# Tuning a nanobody against a peptidylprolyl isomerase

The target is a eukaryotic peptidylprolyl isomerase.

Target sequence: MAAKFTKTVLEAGSGPLPQAKQFVTVAADLYLAEGNVGIWSTHKPSGFLFPANKPNPFTYQAGVGSVVPGWEEGVASMQVGEKARLQIPWQYAYGASGNPGFKIPPKADLIFEITVLSVK

Starting nanobody, numbered sequentially along the chain: QVQLVESGGGLVQPGGSLRLSCAASGFTFSDYDMNWYRQVPGQGLEWVTSITYDGSTVYADSVKGRFTVSRDNPKSTVSLQMNSLKPEDTGVYYCMAFNPDDLFSFHWGQGTQVTVSS

Backbone model:
Amino acid sequence: MAAKFTKTVLEAGSGPLPQAKQFVTVAADLYLAEGNVGIWSTHKPSGFLFPANKPNPFTYQAGVGSVVPGWEEGVASMQVGEKARLQIPWQYAYGASGNPGFKIPPKADLIFEITVLSVK
Amino acid sequence: QVQLVESGGGLVQPGGSLRLSCAASGFTFSDYDMNWYRQVPGQGLEWVTSITYDGSTVYADSVKGRFTVSRDNPKSTVSLQMNSLKPEDTGVYYCMAFNPDDLFSFHWGQGTQVTVSS
């Protein structure tokens, strides 16, 4: 069975793990794994690394399928305050079509750098 | 509003067949990729197959040649024909839809149980 994500902790957290149905707020950067091409960020302005970015805080409900499967499972393992890099295979990201609206090609593996800021 | 409802699960002997169906409502079905995932109790979610909005199919190695995914856009349904079933195919099968033009437009069904046992 293929791994849903590979996690590398960048900064340790100390708070609780997100639980199903809680609202999680994150700071996040999204890159294509091939070439580290920046796609989207919650906090970085539009520019060379993120040419079409419109920064916006991101809050979502955990465990209800509102994010790609690899993100859902990866963040479920992260304490509040933790920053991690998640490498997510395309089957657990945007799949065979990718996401043309954000220039994610077919079968693209992704890198998310995510900080869990809070849970409620 | 948005709803995905799986059906067609059940108990079947090894070597048997089942056909799962996923009925969609509340969104423009023809714009969405449709996916099947399965979950075995005590284990993670496993991707099974996808059918893109334009009809291309892709399968996990473990199901190639045995499973066939199809979609009927006028009826807003996706189907999974499962042949030559094995005990390791046992699990809860989930239908999932996402719009490939939105980063966060995902819809999941409630799942249907498939049990392959003698």

All structures and outcomes here are computed predictions, and none has been checked by experiment.

## 1. D33E

The binder's D33, in CDR1, hydrogen bonds to the target's S97. Changing it to glutamate is predicted to enhance binding greatly.

E33 keeps that bond, adds hydrogen bonds to the backbone of target A96 and S97, and packs along G95, A96 and S97. The extra methylene probably brings the carboxylate within reach of this loop's backbone. D33E is carried forward.

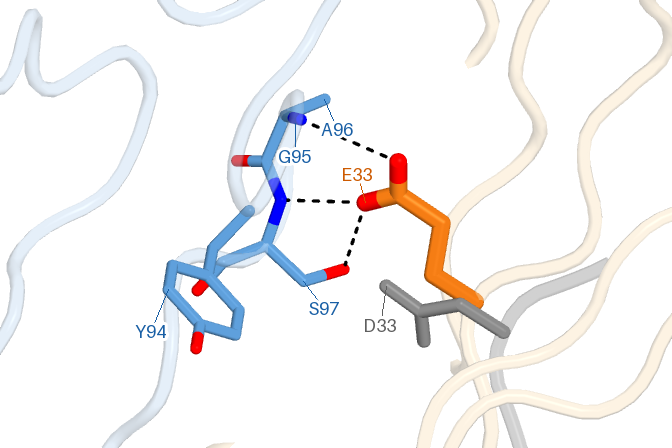
D33E beside target Y94, G95, A96 and S97, with the old side chain in gray, the new one in orange and target residues in blue. The close-ups each come from a single predicted structure, whose polar contacts are dashed; the text goes by what most predictions agree on, which may be fewer bonds.

## 2. D101E

The binder's D101, in CDR3, only grazes target N99, G101 and F102. Should it become glutamate, predicted affinity holds steady against the best design so far.

E101 merely brushes target N99, P100 and G101, and the binder's E33 stops packing on G95. Extra length seems of little use at such a peripheral position, and D101 stays.

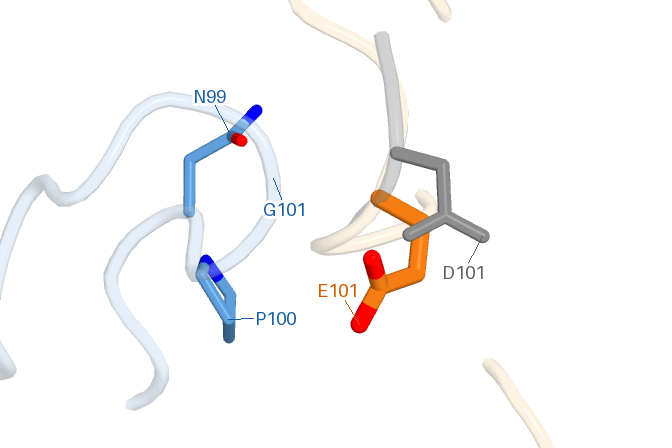
D101E near target N99, P100 and G101.

## 3. E33I

The binder's E33 packs and hydrogen bonds along the target's G95–S97 stretch. For predicted binding, E33I is very harmful.

The complex cannot be modelled with confidence, so there are no new contacts to read. Isoleucine's side chain cannot hydrogen bond, which is the likely problem. E33 stays.

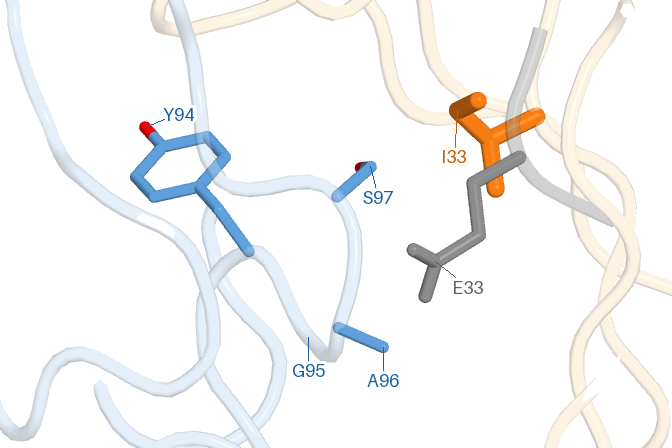
E33I with target Y94, G95, A96 and S97.

## 4. P100G

The binder's P100, in CDR3, shares a backbone-to-backbone hydrogen bond with target G101. Swapping it for glycine brings a predicted gain in binding.

G100 makes the same bond, so the contacts don't explain the gain. Removing the proline ring may let CDR3 settle with less strain. P100G joins D33E in the best design so far.

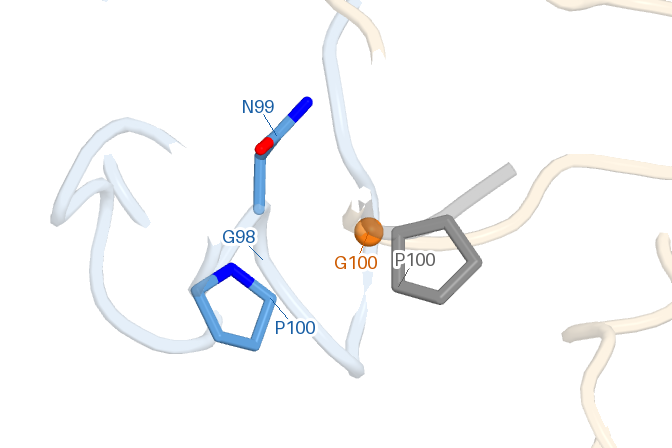
The binder's P100G beside the target's G98, N99 and P100.

## 5. D102E

The binder's D102, in CDR3, has a backbone hydrogen bond with target N99. If the binder carries D102E, its affinity is expected to stay about level.

E102 preserves the bond, while the framework's Y37 loses its packing on target P69. A backbone contact probably cares little about side-chain length. D102 is retained.

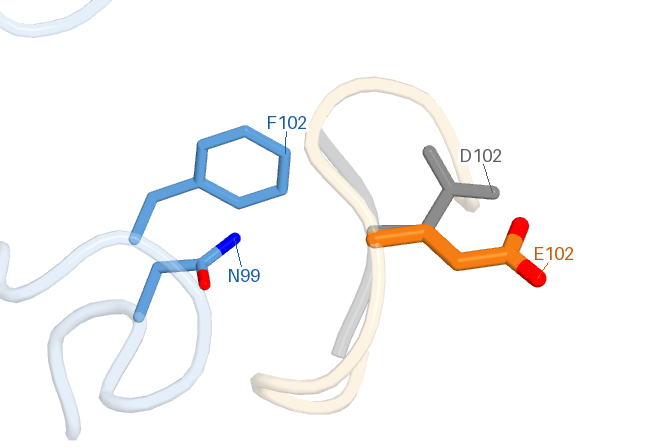
D102E next to target N99 and F102.

## 6. D101N

The binder's D101 now lies in faint contact with target N99 and F102. Making it asparagine is inconsequential for modelled binding.

N101 skims those residues and target G101. Neither removing the charge nor lengthening the side chain has mattered, suggesting that this side chain contributes little. D101 remains.

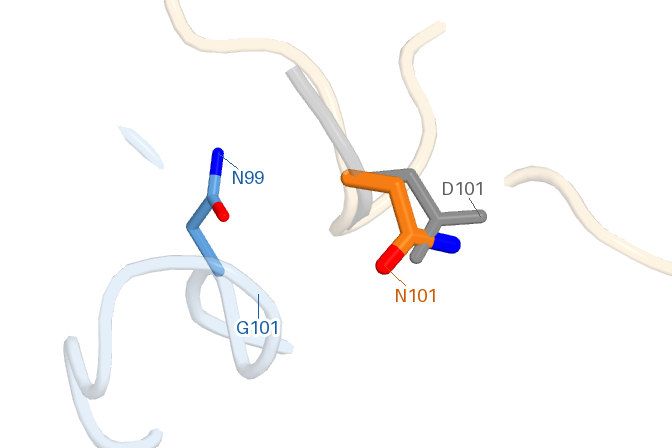
D101N near target N99 and G101.

## 7. D102P

The binder's D102 meets target N99 through its backbone hydrogen bond. Putting proline here leads to a severe predicted impairment.

No reliable binding arrangement emerges. Proline lacks a backbone NH and restricts the chain's shape, and either could disrupt a contact that aspartate and glutamate both support. The mutation is dropped.

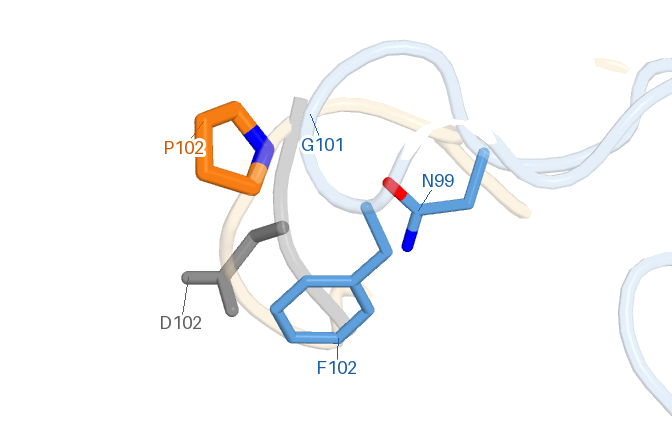
D102P with target N99, G101 and F102.

## 8. E33V

The binder's E33 holds target A96 and S97 by hydrogen bonds and also rests on G95. With valine in its place, predicted affinity falls sharply.

V33 hardly reaches S97, and the binder's T52 loses its packing on target A96. A new backbone hydrogen bond from binder L45 to target E73 does not compensate. As with isoleucine, a branched, nonpolar side chain appears a poor partner for this loop. E33 is kept.

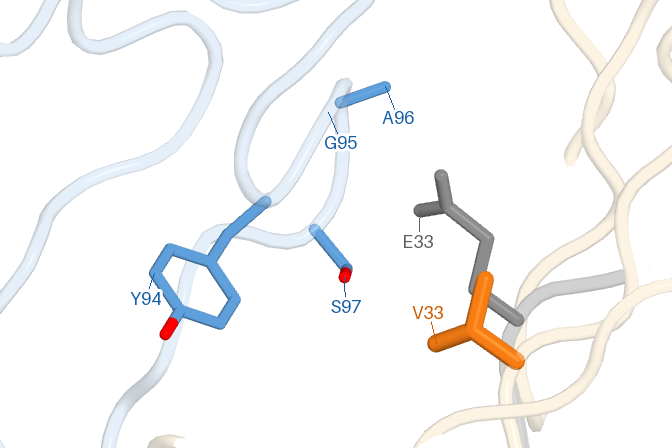
E33V with target Y94, G95, A96 and S97.

## 9. F106W

The binder's F106, in CDR3, packs against target V67, V68 and Y94. For computed binding, F106W is strongly detrimental.

W106 touches the same residues, so the contacts leave the drop unexplained. The larger ring, with its polar NH, may fit this greasy patch less comfortably. F106 stays.

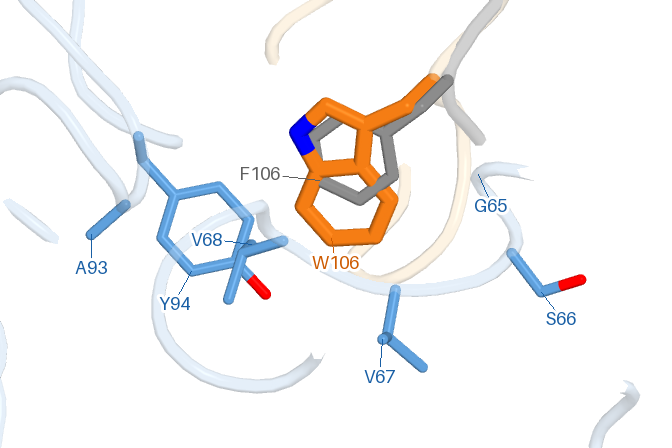
F106W among target G65, S66, V67, V68, A93 and Y94.

## 10. E33Q

The binder's E33 lays its side chain along target G95, A96 and S97 and hydrogen bonds to the last two. Changing it to glutamine impairs predicted binding.

Q33 keeps the hydrogen bonds but packs only on S97. That may be why it suffers less than isoleucine or valine, while its deficit suggests that the carboxylate suits this loop better than an amide. E33 is retained.

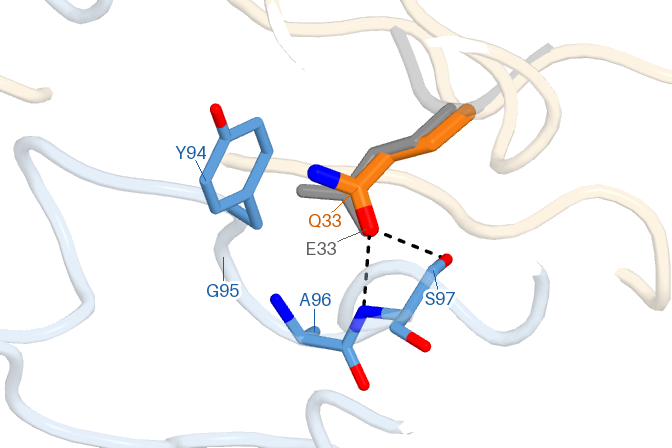
E33Q beside target Y94, G95, A96 and S97.

## 11. F104S

The binder's F104, in CDR3, sits in a hydrophobic pocket lined by target W40, F58, V67 and W71. Should it become serine, affinity is expected to fall steeply.

S104 gives up that packing and just grazes target G65 and S66, though the binder's G100 gains a backbone hydrogen bond to target N99. Leaving the pocket unfilled is the likely cost. F104 remains.

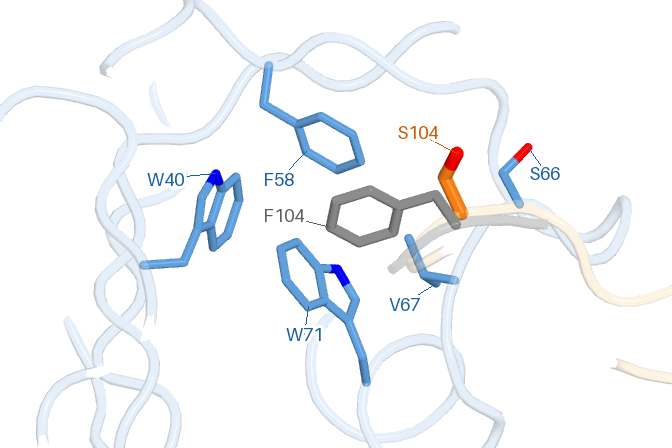
F104S with target W40, F58, S66, V67 and W71.

## 12. F104Y

The binder's F104 rests against target W40, F58, V67 and W71. Adding a hydroxyl through F104Y is very damaging to predicted binding.

Y104 keeps only W40 and F58. The binder's L103 also loses its packing on target W40, and E33 on G95. The hydroxyl probably keeps the ring from seating fully in a snug, nonpolar pocket. The mutation is discarded.

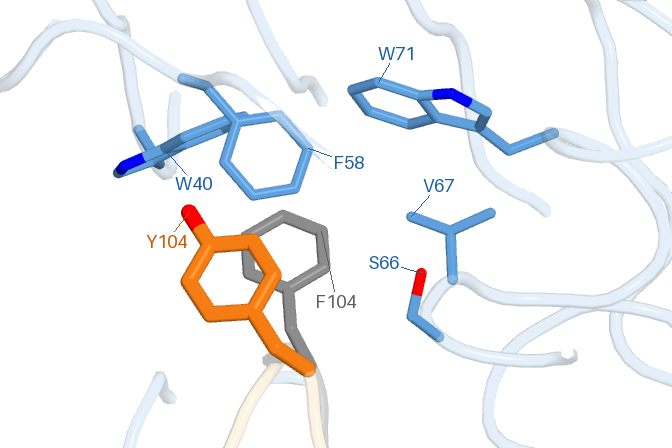
F104Y with target W40, F58, S66, V67 and W71.

## 13. F106Y

The binder's F106 covers target V67, V68 and Y94. Replacing it with tyrosine brings a large predicted loss of binding.

Y106 packs on V68, P69 and Y94 and hydrogen bonds to the backbone of target A93, but it leaves V67, and the binder's E33 slips off G95. The new bond is not enough. Taken with tryptophan, this suggests the site prefers a plain ring without extra bulk or polarity. F106 is kept.

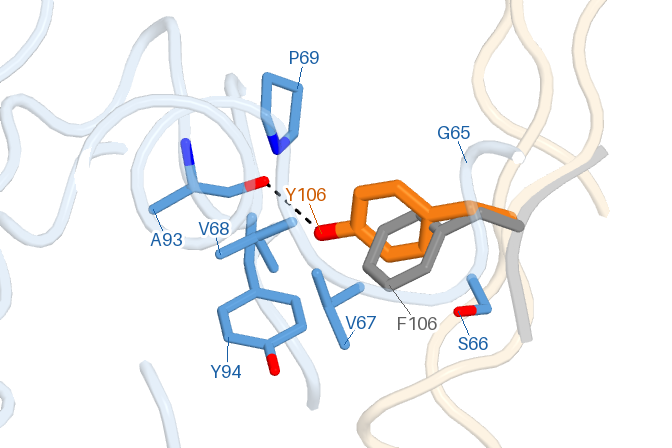
F106Y among target G65, S66, V67, V68, P69, A93 and Y94.

## 14. F98M

The binder's F98, in CDR3, packs on target Y94. If the binder carries F98M, its predicted affinity rises.

M98 still packs on Y94, and the binder's F106 now reaches target S66 as well. A slimmer, flexible side chain may preserve the hydrophobic contact while giving its neighbours room to settle. The best design so far now carries D33E+P100G+F98M.

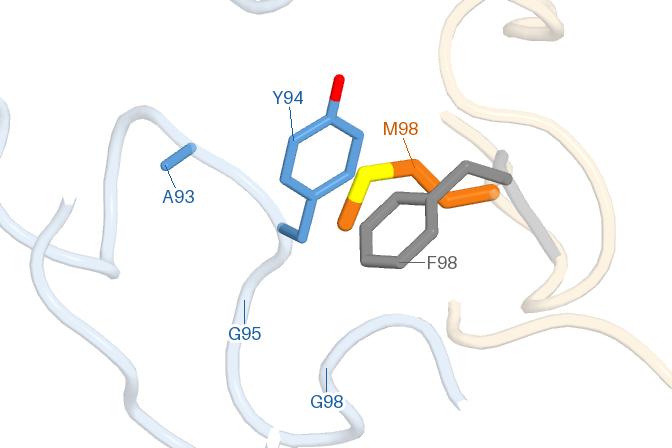
F98M near target A93, Y94, G95 and G98.

## 15. D102E

With M98 in place, the binder's D102 still has its backbone hydrogen bond to target N99. In this setting, D102E makes no appreciable difference to predicted binding.

The bond persists, and the framework's Q43 picks up a backbone hydrogen bond to target K4 without evident benefit. Either acid again seems to serve, and D102 stays.

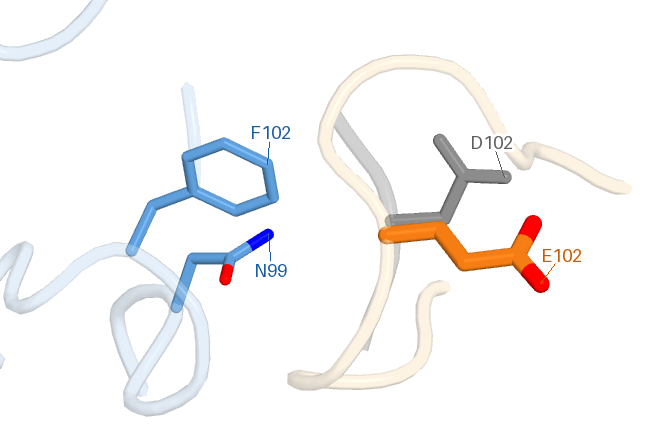
D102E next to target N99 and F102.

## 16. L103F

The binder's L103, in CDR3, packs on target L30, W40, Y94 and F102, and has a backbone hydrogen bond with Y94. Changing it to phenylalanine weakens modelled binding.

F103 keeps all of this and adds target I104, so lost contacts cannot account for the result. The rigid ring may crowd a space that leucine already fills. L103 is retained.

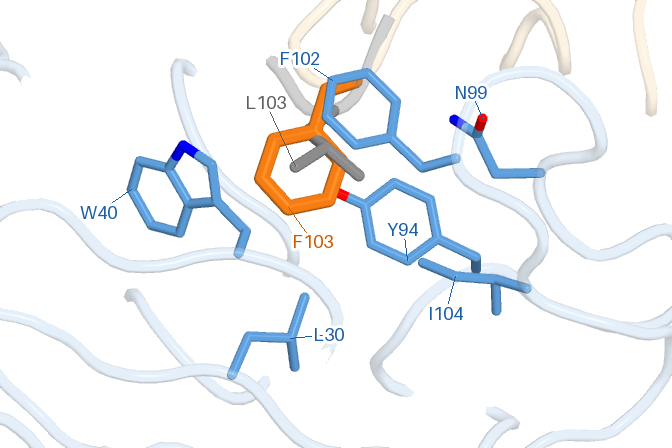
L103F among target L30, W40, Y94, N99, F102 and I104.

## 17. F104H

The binder's F104 fills the pocket formed by target W40, F58, V67 and W71. Should it become histidine, predicted affinity falls.

H104 packs on W40 and F58 but misses V67 and W71. Its smaller, polar ring probably fills the pocket in part without tyrosine's protruding hydroxyl, which would explain a milder loss than with serine or tyrosine. F104 stays.

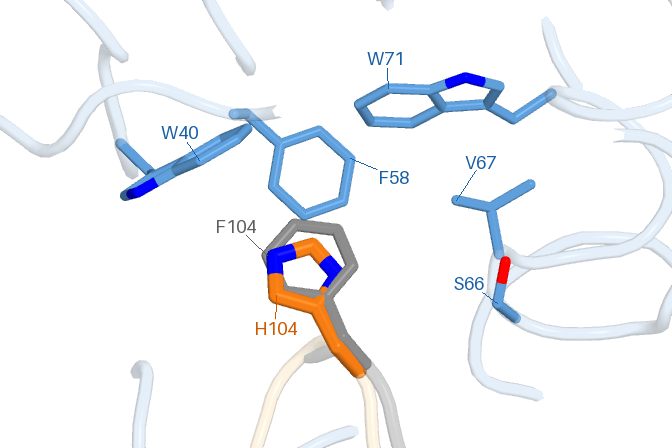
F104H with target W40, F58, S66, V67 and W71.

## What this target wants

The best design overall is variant 14, D33E+F98M+P100G, predicted to bind far better than the starting nanobody and modelled with a confident interface.

Final sequence: QVQLVESGGGLVQPGGSLRLSCAASGFTFSDYEMNWYRQVPGQGLEWVTSITYDGSTVYADSVKGRFTVSRDNPKSTVSLQMNSLKPEDTGVYYCMAMNGDDLFSFHWGQGTQVTVSS

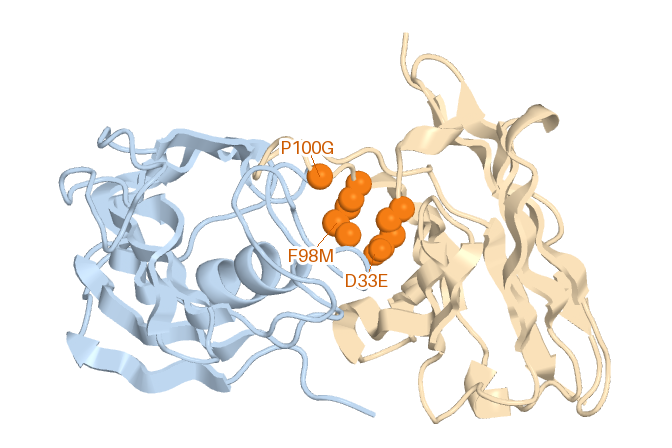
The final complex, with the target in pale blue, the binder in pale orange and the side chains that differ from the start as orange spheres.

The predictions favor a closely fitted hydrophobic core from CDR3. That means phenylalanine at binder position 104 for the target's W40, F58, V67 and W71 pocket, leucine at 103, and phenylalanine at 106 against target S66–V68 and Y94. At binder position 98, methionine is preferred to phenylalanine.

Around that core, they favor glutamate at binder position 33 to hydrogen bond with the target's G95–S97 loop, and glycine over proline at 100. Binder position 101 accepts aspartate, glutamate or asparagine, and 102 takes either acid. The framework's Y37, W47 and W108, with CDR2's T52 and V58, also contact the target, though no variant tests them.

The predictions argue against branched nonpolar residues or an amide at binder position 33, proline at 102, larger side chains at 103 or 106, and small or polar ones at 104. An added contact or hydrogen bond is no guarantee of improvement here, and fit appears to matter more.